Q: The target is the ferredoxin subunit of a Rhodanobacter non-heme iron oxygenase: MSTWVTVGTVDQVADDEGLAVDVGGKEVGVFKVENTLYAIEDVCPHAYALLSQGFVDGQTVECCLHGAIFDIPTGKCLKEPGGRDLRVYQIRQVDQEIQILDD

The starting binder is a nanobody, numbered sequentially along its chain: QVQLQESGGGLVQAGGSLRLSCAASGRGFTIKLMGWFRQAPGKEREFVAAINWSDGSTYDADSVKGRFAISRDNAKNTVYLQMNSLKPEDTAVYYCAAKVLVPDGRFLFYKLYWGQGTQVTVSS

Predicted structure:
């Protein structure tokens, strides 16, 4: 059963840093790229770091521990040692609230 | 809002042992994971070991398996790293890390906190 979960408000998402939220026990990073919200898995696979605390550059984020780079809109690993692609979540804005689909 | 206090570093001969401790203090957080990372001069920070706070399961880097053991004291919000059979290659600054849930308004967010680091030096 899929459920939209409110995880925060738009003003809590910085332009240069993601917001790390919990969705059904899963760690999800919320990012804003050119005024569009994206949600991807917020765990760097090799180091248990929060990607939301990494270096955001345009539509990419670099893991602060190992330098892996991921594409925010698609979750794809662009530079090793990422290990794998990241799960992408459905996200929407309702008024000032950010909602992520928990399926 | 979370402070990590590390202790136990120092100088030790190869083959010796050290025990690192890290206590998390502050209010309004729930620990999810605590662990240790290390950084040798000129090298990237690398994962050493971590412990899941809910079920106590542990994760170790291959380079330290069988030599290092991570453990915790839930009541004291403290993680320990027992380091045995130390090698010169283990020389590094060791950092405590904690992944926690912290409230901000009506929402909970994950935050990752780092300690200041403690030097471990293993001489031959």
């Amino acid at each position: 059963m899929s459920t939209w979960v409110t995880v925060g408000t738009v003003d809590q998402v910085a332009d240069d840093e993601g917001l790390a939220v919990d969705v059904g026990g899963k760690e999800v990073g919320v990012f804003k790229v050119e005024n569009t919200l994206y949600a991807i898995e917020d765990v760097c696979p090799h180091a248990y770091a929060l990607l939301s605390q990494g270096f955001v550059d345009g539509q990419t984020v670099e893991c602060c521990l190992h330098g892996a780079i991921f594409d925010i809109p698609t979750g794809k690993c662009l530079k090793e040692p990422g290990g794998r692609d990241l799960r992408v979540y459905q996200i929407r804005q309702v008024d000032q609230e950010i909602q992520i689909l928990d399926d | 809002q979370v402070q990590l206090q590390e202790s136990g570093g120092g100088l030790v001969q190869a083959g010796g042992s050290l025990r690192l401790s890290c206590a998390a203090s502050g209010r309004g957080f729930t620990i999810k994971l605590m662990g240790w990372f290390r950084q040798a001069p000129g090298k990237e920070r690398e994962f050493v070991a971590a412990i899941n706070w809910s079920d106590g399961s542990t994760y170790d880097a291959d380079s330290v398996k069988g030599r290092f053991a991570i453990s915790r004291d839930n009541a004291k919000n403290t993680v320990y790293l027992q380091m045995n059979s130390l090698k010169p290659e283990d020389t590094a600054v060791y950092y405590c890390a904690a992944k926690v849930l912290v409230p901000d308004g009506r929402f909970l967010f994950y935050k990752l906190y780092w300690g200041q680091g403690t030097q471990v030096t293993v001489s031959s």

A: All structures and outcomes here are computed predictions, not laboratory measurements.

Q: The binder's Arg106 forms a salt bridge with target Glu97. Should I worry that R106E might wreck binding?

A: Yes, binding is predicted to worsen sharply, and no reliable pose emerges. The swap replaces an attraction with two negative charges, which probably repel.

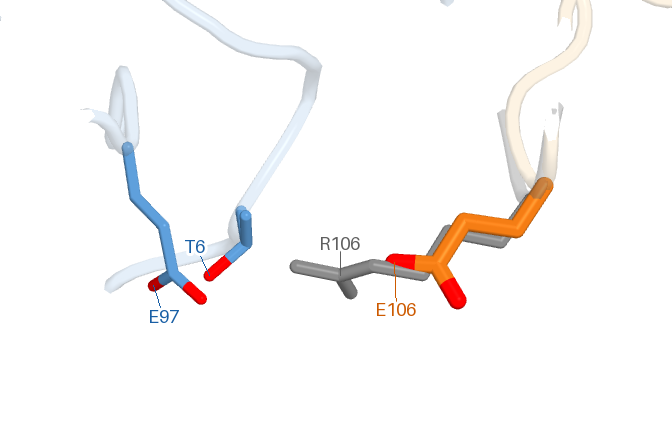
R106E is shown with the old side chain gray, the new one orange, and target Thr6 and Glu97 blue. In every panel, a dashed line is a polar contact in that particular model; the text counts only contacts that most of the models share.

Q: Leu112 rests on target Ala49 and Leu50, and its backbone hydrogen-bonds to Gln53. Does L112V hold the target more firmly?

A: No, about as firmly in the prediction, so the starting design remains the incumbent. Valine keeps the Leu50 and Gln53 contacts but loses Ala49, while binder Tyr110 loses Leu50. New links from binder Asp104 and Lys111 to target Gln12 and Glu17, respectively, may compensate.

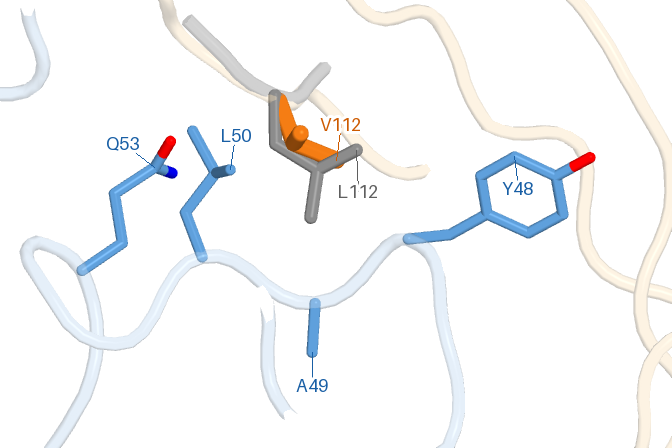
L112V is shown beside target Ala49, Leu50 and Gln53.

Q: Tyr110 lies against target Ala20, Val21, Asp22, Glu27 and Leu50, hydrogen-bonding to Asp22 and, backbone to backbone, to Ala20. How does Y110S compare with the incumbent?

A: It is predicted to bind worse. Serine keeps only the backbone bond. Binder Lys32 gains a salt bridge to target Glu27, and binder Phe47 reaches target Ala47, but these apparently cannot replace the ring.

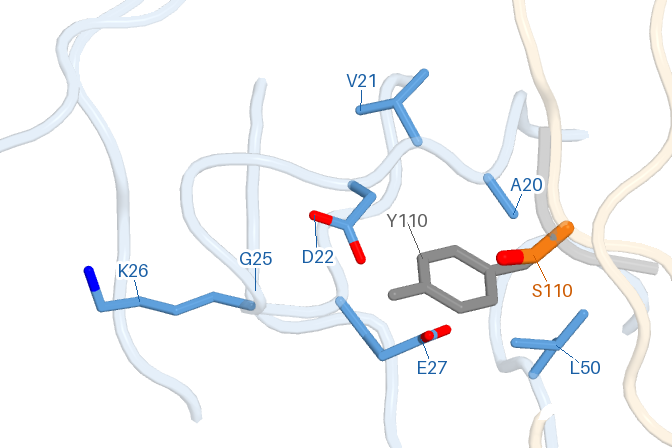
Y110S is shown with target Ala20, Val21, Asp22 and Glu27.

Q: Lys99 touches target Leu50, forms a salt bridge with Glu27 and hydrogen-bonds to the backbone of Tyr48. What does K99I do to binding?

A: It boosts predicted binding and becomes the incumbent. Isoleucine only grazes those three residues, and binder Tyr110 loses target Leu50, so the contacts don't explain the gain. Perhaps stripping water from lysine costs more than its polar bonds repay.

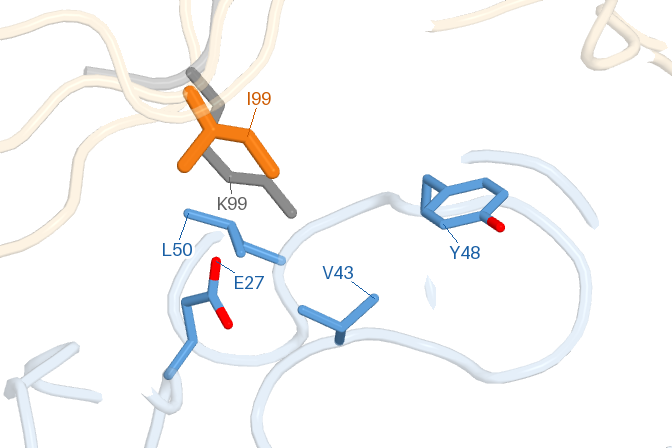
K99I is shown among target Glu27, Val43, Tyr48 and Leu50.

Q: With Ile99 in place, Tyr110 still covers target Ala20, Val21, Asp22 and Glu27. Is Y110A cause for concern?

A: Yes, predicted binding falls steeply, with no dependable pose. A methyl group presumably cannot replace the ring's broad surface or the hydrogen bond to Asp22.

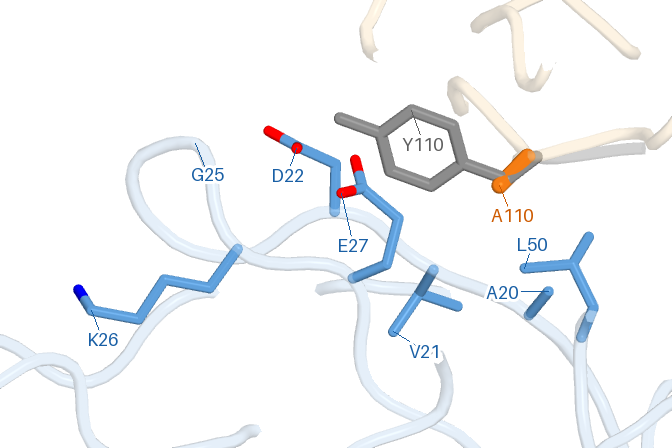
Y110A is shown near target Ala20, Val21, Asp22 and Glu27.

Q: Phe109 sits on target Gln12, Leu19 and Val21, and Leu112 on target Ala49 and Leu50, while Ile99 and Lys111 make only glancing contact. Does I99V+F109L+K111R+L112G tighten the hold?

A: No, the modelled hold is far weaker, and the binder's placement is uncertain. Shrinking three hydrophobic side chains may remove too much packing, though no single swap can be blamed.

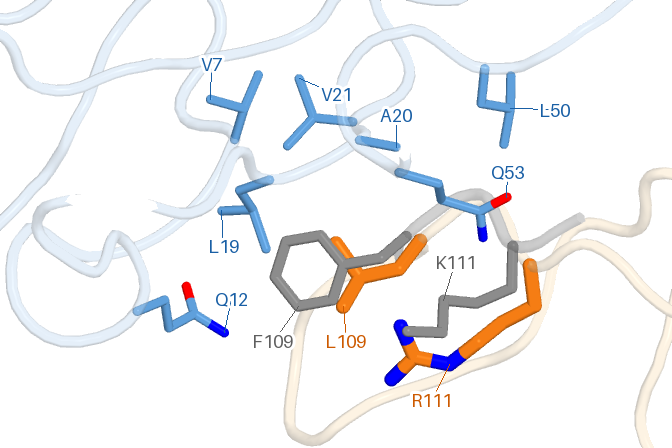
F109L and K111R are shown with target Gln12, Leu19, Val21, Leu50 and Gln53.

Q: Phe107 lies along the target strand from Thr6 to Thr9. How does I99R+R106G+F107Y+F109R compare, changing that ring, the lightly engaged Ile99, the salt-bridging Arg106 and the packed Phe109?

A: It is expected to bind worse. Arg99 restores the starting lysine's contacts and adds target Val43. Arg109 hydrogen-bonds to target Gln12 and the Val7 backbone while touching Leu19 and Val21. However, Gly106 loses target Glu97, Tyr107 loses target Thr9, and links to target His66 and Gln53 disappear. Those losses plausibly outweigh the new polar bonds.

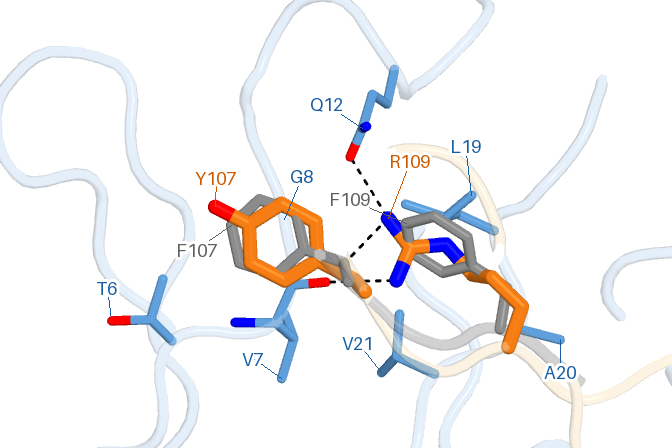
F109R and F107Y are shown with target Thr6, Val7, Gln12 and Leu19.

Q: Leu101 just brushes target Asp22. What does L101V+R106G+F107Y+F109R do, repeating three of those swaps while keeping Ile99?

A: It severely erodes predicted binding, leaving no trustworthy pose. This variant differs from the previous one at both 99 and 101, so the steeper drop cannot be pinned on either.

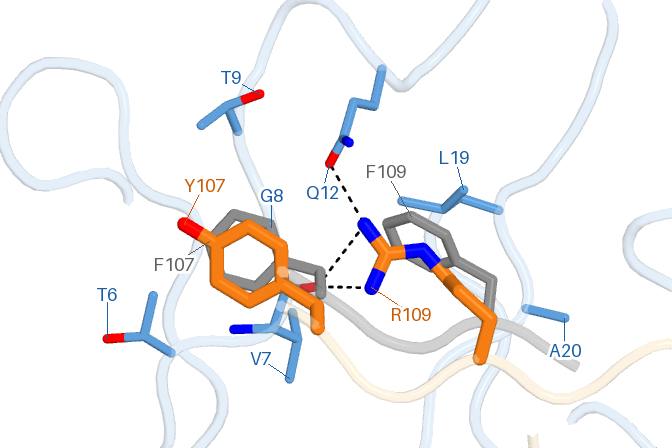
F109R and F107Y are shown beside target Thr6 through Thr9, Gln12 and Leu19.

Q: L112Y puts a larger side chain where leucine meets target Ala49 and Leu50. Should that worry me?

A: Yes, binding is predicted to worsen. Tyrosine keeps leucine's contacts, and also touches target Tyr48 and hydrogen-bonds to its backbone. The contacts don't account for the loss, although the bulkier ring may fit less comfortably.

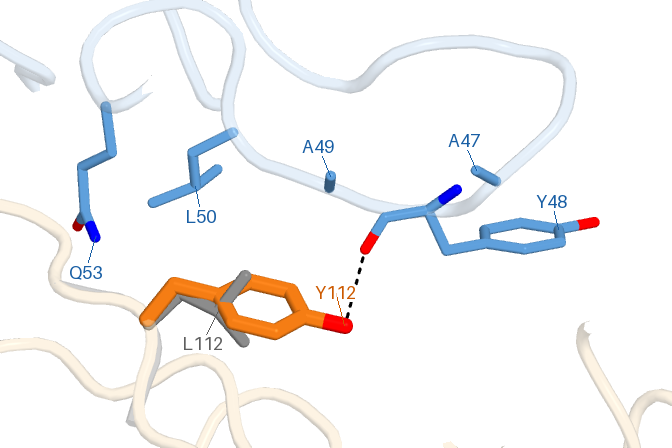
L112Y is shown with target Tyr48, Ala49, Leu50 and Gln53.

Q: Phe109 covers target Gln12, Leu19 and Val21. Is the target held more firmly after F109Q?

A: No, far less firmly, according to the prediction. Glutamine retains only Leu19. Neighbouring Tyr110 trades its packing against target Ala20 for contacts with Gly25 and Lys26, and binder Glu44 loses target His66. A flexible polar side chain is probably a poor cover for this largely hydrophobic patch.

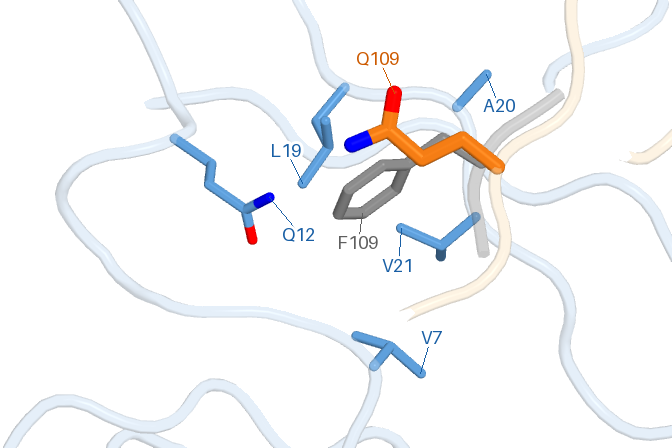
F109Q is shown facing target Gln12, Leu19 and Val21.

Q: F109Y adds a hydroxyl to the ring on that same patch. How does this variant measure up to the incumbent?

A: Its predicted binding is worse. Tyrosine keeps the packing and adds a hydrogen bond to target Gln12, but binder Phe107 loses target Thr9. Making room for the hydroxyl may disturb that nearby ring.

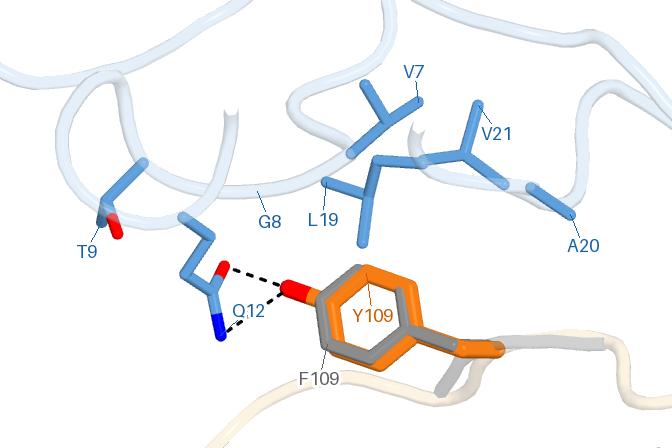
F109Y is shown with target Thr9, Gln12, Leu19 and Val21.

Q: Phe107 lines target Thr6 to Thr9, Tyr110 bonds to target Asp22, and Ile99 and Lys111 skim target Leu50. How does I99M+F107Y+Y110E+K111R change binding?

A: It greatly weakens computed binding, and no clear pose results. Glutamate near the target's acidic Asp22 and Glu27 is a plausible cause, but its effect is not isolated.

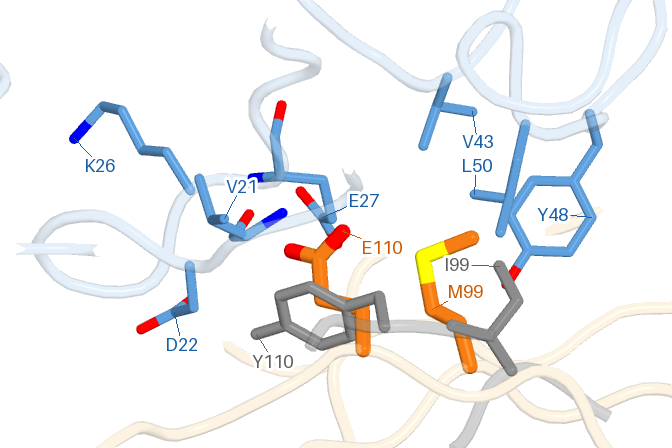
Y110E and I99M are shown with target Asp22, Glu27, Tyr48 and Leu50.

Q: Asp104, Leu108 and Lys111 scarcely reach the target, whereas Leu112 leans on its Ala49 and Leu50. Should I fear for binding with D104S+L108I+K111S+L112D?

A: Yes, it is predicted to be much worse, with no convincing placement. A charge against that hydrophobic pair could be costly, though the other swaps may contribute.

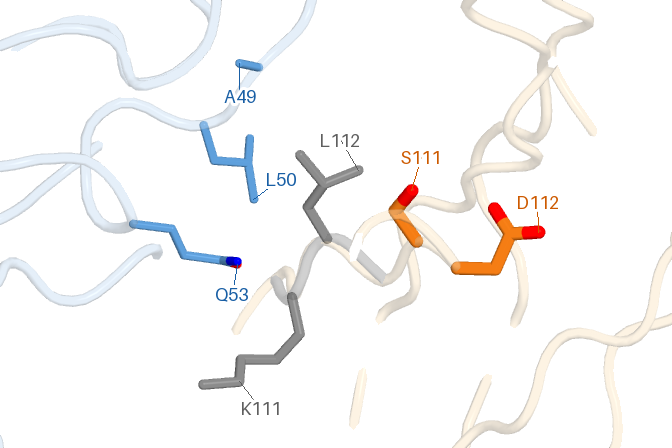
L112D and K111S are overlaid on the incumbent's pose beside target Ala49, Leu50 and Gln53.

Q: D104H+F107S+Y110H+L112R replaces the peripheral Asp104 and the side chains covering target Thr6 to Thr9, Ala20 to Asp22, and Leu50. Does it give a firmer grip?

A: No, the predicted grip is far looser and the pose unresolved. Changing three packing residues at once likely sacrifices too much of the fit.

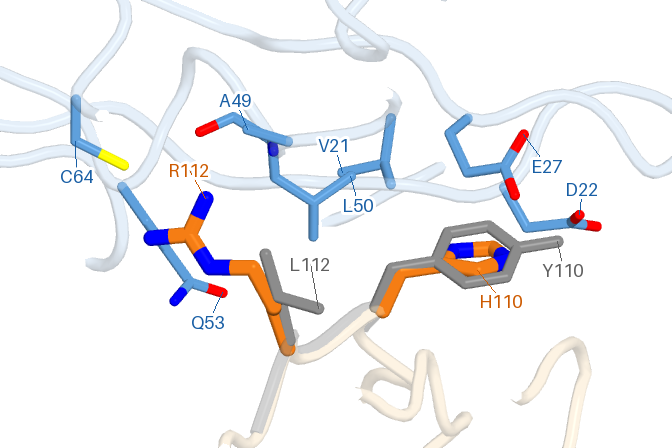
Y110H and L112R are overlaid on the incumbent's pose near target Asp22, Glu27, Ala49 and Leu50.

Q: Leu33 has no lasting contact, Tyr59 and Ile99 graze target Tyr48, and Tyr110 spans target Ala20 to Asp22 and Glu27. How does L33E+Y59D+I99L+Y110W compare?

A: It is predicted to bind better and becomes the incumbent. Asp59 hydrogen-bonds to target Tyr48, which Glu33 brushes, and Leu99 settles against target Leu50. Trp110 keeps the hydrogen bonds to target Ala20 and Asp22, trading contact with Val21 for Gly25. Snugger packing and the added bond may both help, but the swaps share the credit.

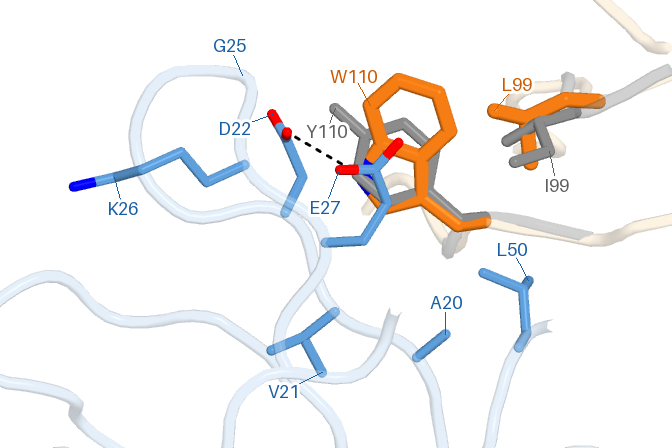
Y110W and I99L are shown with target Ala20, Asp22, Gly25, Glu27 and Leu50.

Q: Asp59 and Trp110 now hold those contacts, while Asp104 skims target Gln12 and Phe109 occupies its usual patch. What is the effect of D59Y+D104E+F109R+W110Y?

A: It erodes predicted binding badly. Tyr59 and Glu104 make no stable contact, and Leu112 loses its bond to target Gln53. Arg109 again bonds to target Val7 and Gln12, and Tyr110 adds a bond to the backbone of target Gly25. These polar gains seem a poor exchange, though the individual effects cannot be separated.

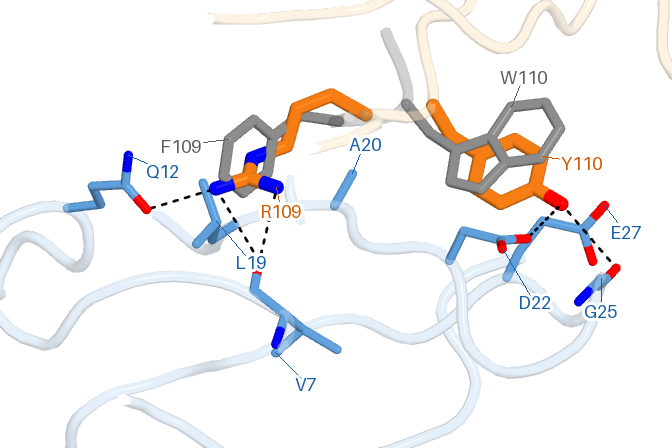
W110Y and F109R are shown with target Val7, Gln12, Asp22 and Gly25.

Q: Which design comes out best overall?

A: The one carrying L33E+Y59D+K99L+Y110W relative to the start. It is predicted to bind better than the starting design, with moderate confidence in its interface: QVQLQESGGGLVQAGGSLRLSCAASGRGFTIKEMGWFRQAPGKEREFVAAINWSDGSTDDADSVKGRFAISRDNAKNTVYLQMNSLKPEDTAVYYCAALVLVPDGRFLFWKLYWGQGTQVTVSS

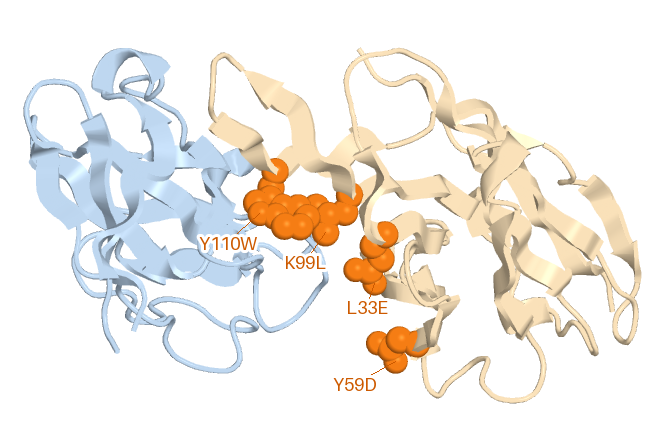
The whole final complex is shown with the target pale blue, the binder pale orange and the changed side chains as orange spheres.

Q: What does this target want from a binder?

A: The predictions favor a CDR3 loop that lays aromatic rings on the target's strands. That means Phe107 along Thr6 to Thr9, phenylalanine at 109 over Leu19 and Val21, and tryptophan or tyrosine at 110, hydrogen-bonded to Asp22. They also favor Arg106 opposite target Glu97, with isoleucine or leucine at 99 and leucine or valine at 112 near target Leu50.

Outside that loop, binder Phe37, Phe47 and Asp59 meet target Tyr48, while binder Glu44, Arg45 and Trp114 meet target Leu65 or His66. Of these, only position 59 is varied, and never alone.

The predictions argue against an acid at 106, small residues at 110, polar replacements at 109 and tyrosine at 112. Extra hydrogen bonds alone are a poor guide, since several variants gain them and still lose predicted affinity.